Target, a TfoX N-terminal domain-containing protein from Limisphaerales: MADGSFSQFVREQLDGLPGIAFRRMFGGEGLYLGETFFGILHRGRLYFKTDAASRPDYEAAGMGPFQPNARQCLPAYREVPAAVLEDAAQLSTWAMRAAQCHPQSKAKRSARRRPRR

Starting nanobody: DVQLVESGGGLVQPGGSLRLSCAYSGSSFSGGNKDWYRQAPGKERELVAGILTVDLDYADSTNYADSVKGRFTISRDSAKNTVYLQMNSLKPEDTAVYYCNAEIDNDRVEGDYWGQGTQVTVSS

Predicted complex (target, then binder):
Amino acid sequence: MADGSFSQFVREQLDGLPGIAFRRMFGGEGLYLGETFFGILHRGRLYFKTDAASRPDYEAAGMGPFQPNARQCLPAYREVPAAVLEDAAQLSTWAMRAAQCHPQSKAKRSARRRPRR
Amino acid sequence: DVQLVESGGGLVQPGGSLRLSCAYSGSSFSGGNKDWYRQAPGKERELVAGILTVDLDYADSTNYADSVKGRFTISRDSAKNTVYLQMNSLKPEDTAVYYCNAEIDNDRVEGDYWGQGTQVTVSS
Repeated sequence: MADGSFSQFVREQLDGLPGIAFRRMFGGEGLYLGETFFGILHRGRLYFKTDAASRPDYEAAGMGPFQPNARQCLPAYREVPAAVLEDAAQLSTWAMRAAQCHPQSKAKRSARRRPRR
Repeated sequence: DVQLVESGGGLVQPGGSLRLSCAYSGSSFSGGNKDWYRQAPGKERELVAGILTVDLDYADSTNYADSVKGRFTISRDSAKNTVYLQMNSLKPEDTAVYYCNAEIDNDRVEGDYWGQGTQVTVSS
């Protein structure tokens, strides 16, 4: 499937998200909810932003990091699993989660600071 | 229109340091790939360091030629539209014209842009 066809497929899958926008970026498209960047379309693949809380779900599905070329890797962005991509409701759920990710997720800080034990 | 201007080159003794700057203008430059290349006389232009930014809040991806790893550091100040190359422990082999390069592809501008270069000379 050509990149244009894949981009159109992703647009259709996410059509129900309020404020969804696609903007050109270096050889692909950036995905936004309002002003929040959350995803990357690049060379026929879709990647979502992750944090410490969300990344394990991608890893459990065997999804690797965004590598736009041989010399560059952005591990915080993970490929969306095919099963998620093909289910519009699930895809929208993962997109909203990606838009809420914090680059400095607090998994360790939450365990360290609060007496929740 | 997009323009890239290098500065910070000069003559330095072996073991010395220089910081190169690449200022860009003429378009929003809020992400994408920026690289430093160099070309010594009689040689092909070679990649020195690269930085990829996709989200200002997340860490960038950086990469380096093996010959400069541990000595050179690429960085950015997006508020100043500037990319830097900090060059430490300079060697005569680092003598070259250094060029900054930006690959821009957004809703307004698409292209591969180069500065005019700045000379770095490492000599006793």

The site spans the target's Arg23 to Gly27, a hydrophobic patch including Phe26, Phe37, Leu74 and Tyr77, the loop from Phe66 to Ala76, and the area around Lys49 and Pro103. All structures and binding outcomes here come from computation, not measurement. Numbering is sequential along each chain, and residues are the binder's unless assigned to the target. Each round mutates the parent sequence, the best design so far, and is compared with it.

Round 1 is Asn33Leu + Asp55Ala. Asn33 in CDR1 hydrogen-bonds to target Gln72, while Asp55 in CDR2 touches target Phe37, salt-bridges to target Lys49 and hydrogen-bonds to target Tyr77. The pair is predicted to reduce affinity sharply. The pose shifts, and the new side chains keep only nonpolar contact with target Gln72 and Phe37. Losing the polar bonds probably matters, though the mutations cannot be separated.

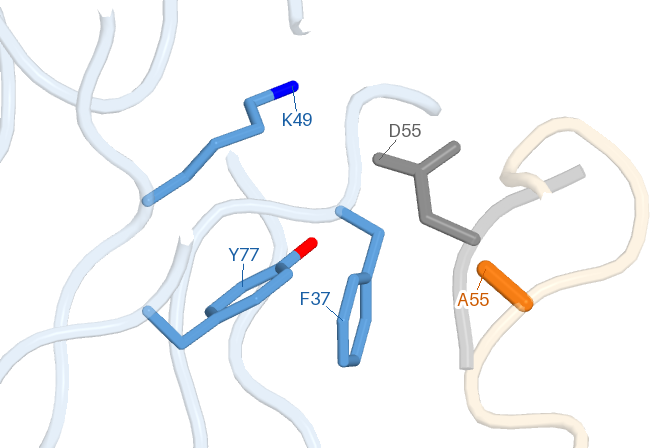
Asp55Ala beside target Phe37, Lys49 and Tyr77, with the old side chain gray, the new one orange and target residues blue. In every panel, a dashed line is a polar contact in that particular model; a bond that most other predictions lack is treated as absent in the text.

Round 2, Asn33Gly, removes the side chain that bonds to target Gln72. In the model, this greatly impairs binding. Gly33 makes no lasting contact, and Asp105 loses its bonds to the backbone of target Phe26 and Gly27. A polar anchor at 33 may help seat the neighboring loops.

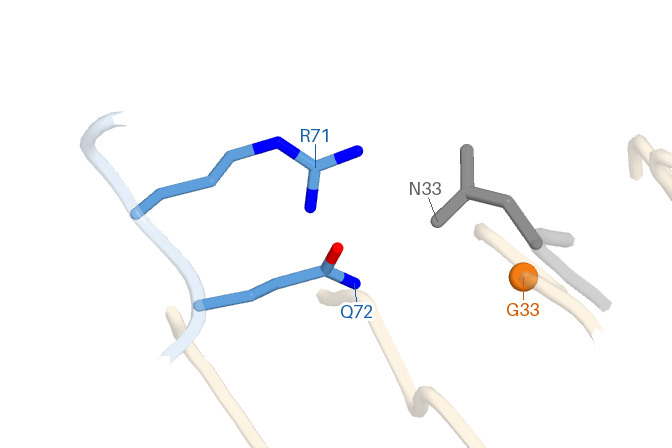
Asn33Gly near target Arg71 and Gln72.

Round 3 is Asp105Leu + Glu110Val in CDR3. Both acids salt-bridge to target Arg24, and Asp105 also bonds to the backbone of target Phe26 and Gly27. The predicted consequence for complex formation is a large loss. The replacements still touch target Arg24, but those polar bonds vanish, suggesting that hydrophobic contact is a poor substitute here.

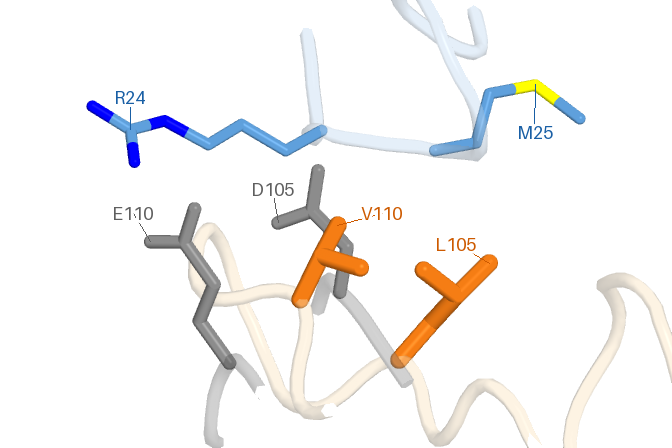
Asp105Leu + Glu110Val by target Arg24 and Met25, with the old binder overlaid on the new pose.

Round 4 is Gly32Thr + Asn106Pro, at CDR1 and CDR3 residues that graze target Phe26 and Arg24, respectively. The variant is expected to bind more loosely. Thr32 adds little, Pro106 rests against target Gly27, and Asp105 loses its backbone bond to target Phe26. Proline may constrain CDR3 unfavorably, although it is not tested alone.

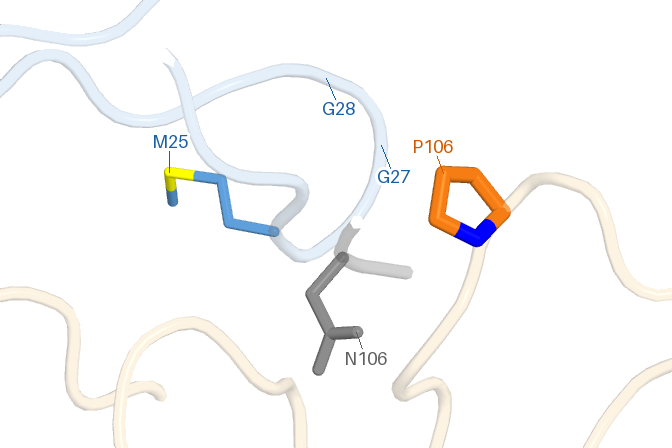
Asn106Pro near target Met25, Gly27 and Gly28, with the old binder overlaid on the new pose.

Round 5 is Leu52Phe + Glu110Lys. Leu52 in CDR2 lies against target Phe26, Pro68, Gln72 and Leu74, and Glu110 pairs with target Arg24. Under these mutations, predicted affinity goes up, making this the parent sequence. Phe52 keeps the same neighbors, and framework Ser61 and Asn63 gain hydrogen bonds to target Gln72. The larger ring may fill the space better. Lys110 lies along target Arg24 despite their like charges, so the old salt bridge appears dispensable.

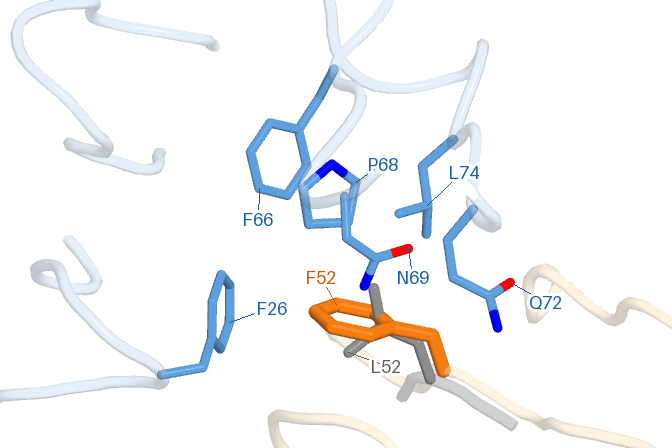
Leu52Phe among target Phe26, Phe66, Pro68, Asn69, Gln72 and Leu74.

Round 6, Asn33Gln, lengthens an amide that now only brushes target Asn69, Arg71 and Gln72. It is predicted to enhance affinity and is carried forward. Gln33 hydrogen-bonds to target Asn69 and Gln72, and the Thr62 backbone also engages that glutamine. The extra methylene likely brings the amide within reach.

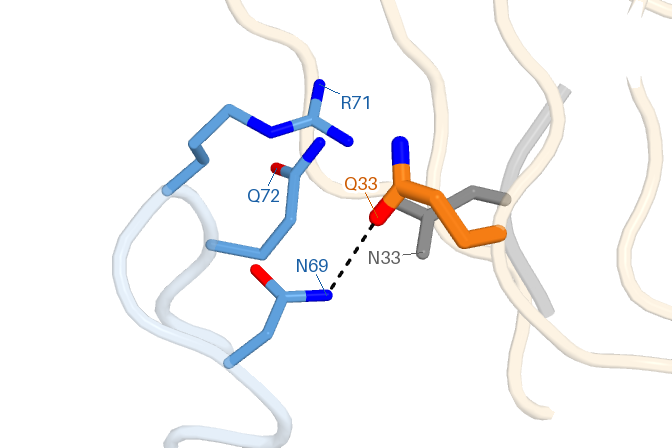
Asn33Gln beside target Asn69, Arg71 and Gln72.

Round 7 is Ser28Thr + Phe52Leu. Ser28 in CDR1 has no stable contact, while Phe52 touches target Phe26, Phe66, Pro68, Gln72 and Leu74. Modeled binding is impaired. Thr28 stays out of the interface, Leu52 loses the target's phenylalanines, and Gln33 loses its bond to target Asn69. This is consistent with a preference for the aromatic ring at 52.

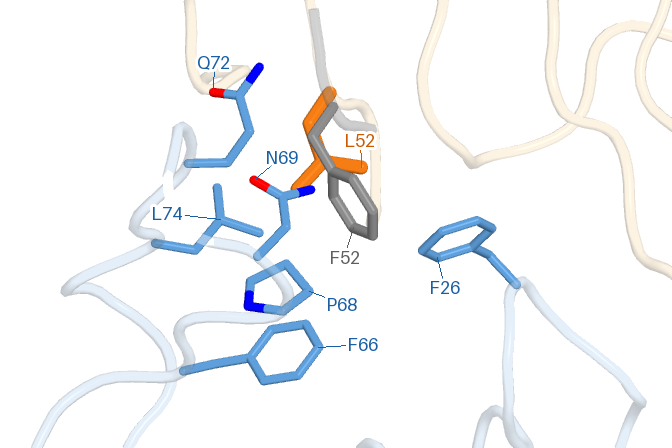
Phe52Leu among target Phe26, Phe66, Pro68, Asn69, Gln72 and Leu74.

Round 8 is Ser28Thr + Asp55Glu. Ser28 is away from the target, and Asp55 at this stage touches only target Phe37. The computed result is a gain in binding, and both mutations enter the parent sequence. Glu55 lies against target Phe37, salt-bridges to target Lys49 and hydrogen-bonds to target Tyr77. Its longer reach is the likely explanation, since Thr28 still makes no contact, but neither mutation is isolated.

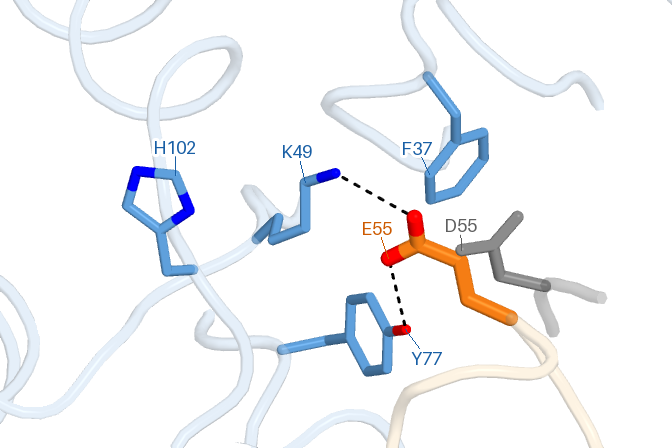
Asp55Glu near target Phe37, Lys49, Tyr77 and His102.

Round 9, Asp107Gln, changes a CDR3 residue that touches target Arg23 and bonds to the backbone of target Arg24. The variant is predicted to bind more loosely. Gln107 keeps the backbone bond but leaves target Arg23, and some CDR2 contacts fall away. A short acid may suit this arginine-rich edge better.

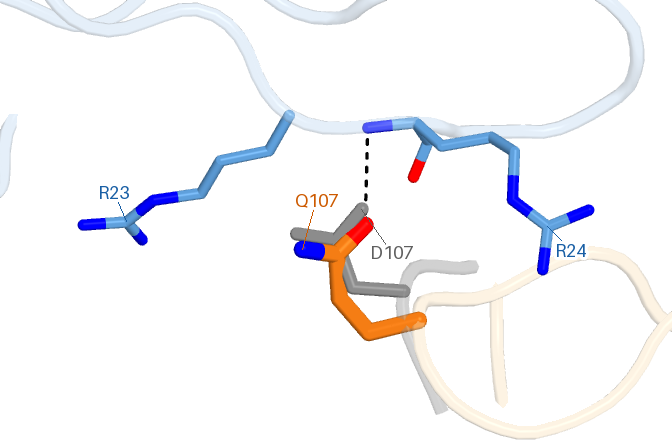
Asp107Gln beside target Arg23 and Arg24.

Round 10 is Tyr58His in CDR2. The tyrosine lies against target Lys49, Ala76, Tyr77 and Pro103 and hydrogen-bonds to the backbone of target Thr50. Predicted affinity goes down. His58 keeps target Pro103 and bonds to target Tyr77, but Glu55 loses its salt bridge and hydrogen bond. The smaller ring probably cannot reach target Thr50 or support the adjacent acid.

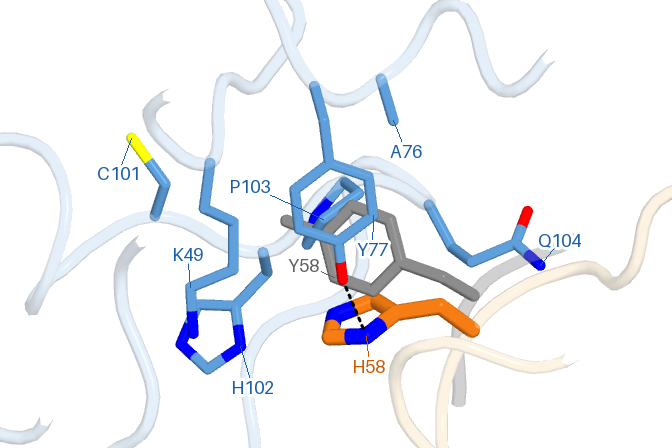
Tyr58His with target Lys49, Ala76, Tyr77 and Cys101 to Gln104.

Round 11 is Phe52Glu + Asp107Asn, changing the ring beside target Phe26, Pro68 and Leu74 and the acid beside target Arg23. The pair is predicted to reduce affinity severely. No reliable bound arrangement emerges, so new contacts cannot be read. Burying a charge among nonpolar residues is a plausible cause, though Asn107 may contribute.

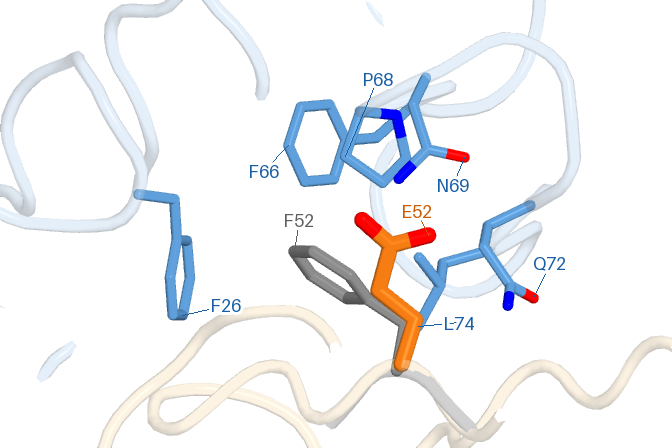
Phe52Glu near target Phe26, Phe66, Pro68 and Leu74, with the variant overlaid on the earlier pose.

Round 12 is Val54Ile + Asp57Asn in CDR2. Val54 nestles among target Phe26, Phe37, Ile40, Phe66, Leu74 and Tyr77, and Asp57 touches target Pro103. Binding appears greatly impaired in the model. Ile54 keeps the same neighbors, Asn57 only skims target Pro103, and Tyr58 loses its bond to target Thr50. Crowding at 54 or lost charge at 57 could be responsible, but the contacts do not settle it.

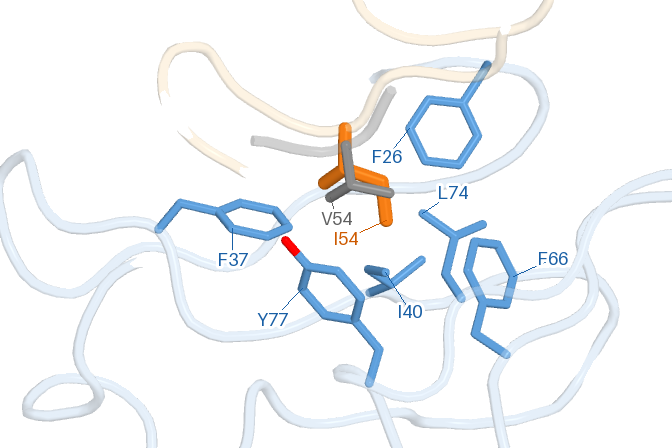
Val54Ile among target Phe26, Phe37, Ile40, Phe66, Leu74 and Tyr77.

Round 13, Lys110Leu, replaces the side chain lying along target Arg24. The predicted effect on complex formation is a large loss. Leu110 touches target Gly27 instead, and CDR2 loses contacts near target Lys49 and Pro103. Since glutamate and lysine both appear in the parent sequence at different stages, length and a polar tip may matter more than the sign of the charge.

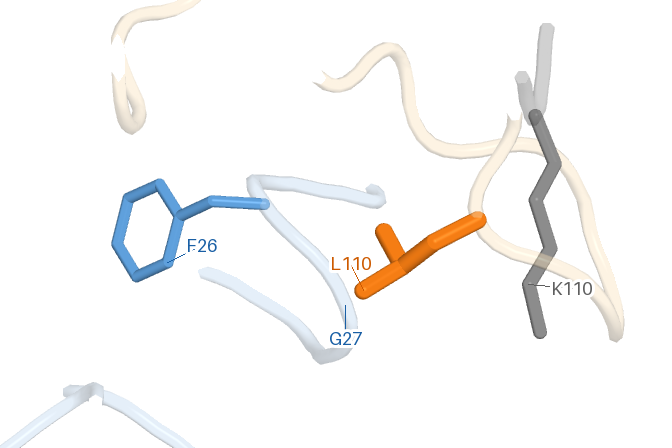
Lys110Leu near target Phe26 and Gly27, with the old binder overlaid on the new pose.

Round 14 is Gly50Met + Ile51Leu in CDR2. Both residues sit at the fringe of target Gln72, and Gly50 also approaches target Arg71. Looser binding is expected. Leu51 remains peripheral, while Met50 presses against both target residues and Asp35 loses its salt bridge to target Arg71. The added bulk may disrupt that pairing.

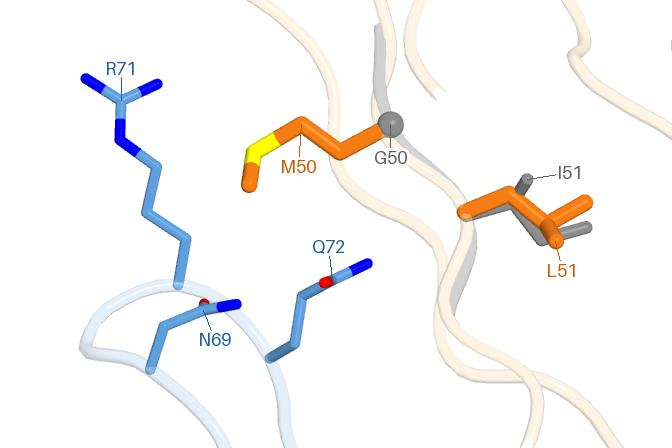
Gly50Met + Ile51Leu near target Asn69, Arg71 and Gln72.

Round 15 is Ala59Leu + Asp105Gly. Ala59 in CDR2 grazes target Leu74, while Asp105 pairs with target Arg24 and bonds to the backbone of target Phe26 and Gly27. Computed affinity goes down steeply. Leu59 reaches target Tyr77, but Gly105 disengages and Tyr58 loses its bond to target Thr50. As in round 3, removing Asp105 is a likely cause, though again not isolated.

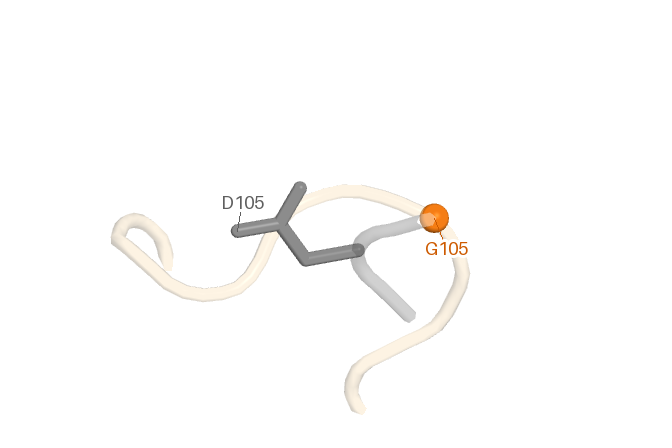
Asp105Gly with the old binder overlaid on the new pose and no target residue near enough to draw.

Round 16, Phe52Asp, replaces the ring that contacts target Phe26, Pro68, Gln72 and Leu74. It is predicted to reduce affinity severely, and no dependable pose is found. This single mutation supports the inference from round 11 that the largely nonpolar surroundings tolerate an acid poorly.

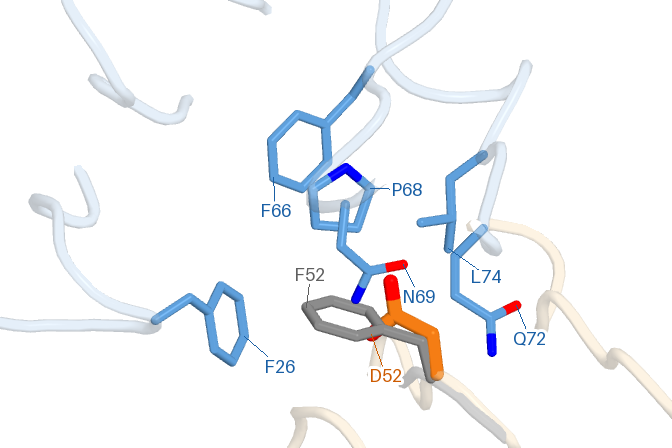
Phe52Asp near target Phe26, Phe66, Pro68 and Leu74, with the variant overlaid on the earlier pose.

The best design comes from round 8 and carries Ser28Thr + Asn33Gln + Leu52Phe + Asp55Glu + Glu110Lys. Its interface is modeled with confidence, and it is predicted to bind far better than the start.

Final nanobody: DVQLVESGGGLVQPGGSLRLSCAYSGSTFSGGQKDWYRQAPGKERELVAGIFTVELDYADSTNYADSVKGRFTISRDSAKNTVYLQMNSLKPEDTAVYYCNAEIDNDRVKGDYWGQGTQVTVSS

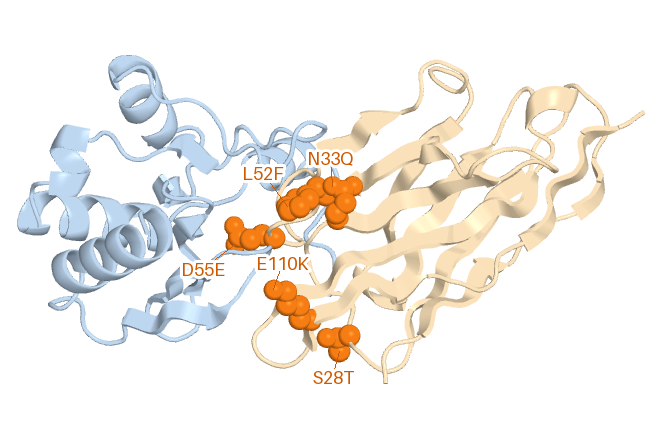
The final complex, with the target pale blue, the binder pale orange and side chains that differ from the start as orange spheres.

The predictions favor a hydrophobic center in CDR2, with an aromatic ring at 52 against target Phe26, Pro68 and Leu74 and a compact valine at 54. Beside it, they favor a long acid at 55 for target Lys49 and Tyr77, and tyrosine at 58 reaching target Thr50. The target's Asn69 to Gln72 loop is best met by glutamine at 33, Asp35, and framework Ser61 and Asn63. At target Arg23 and Arg24, the preference is for aspartates at 105 and 107 and a long, polar-tipped residue at 110. The models argue against acids at 52, glycine at 33 and hydrophobic replacements for the polar anchors. With less certainty, because these mutations come in pairs, they also disfavor extra bulk at 50 or 54 and proline at 106.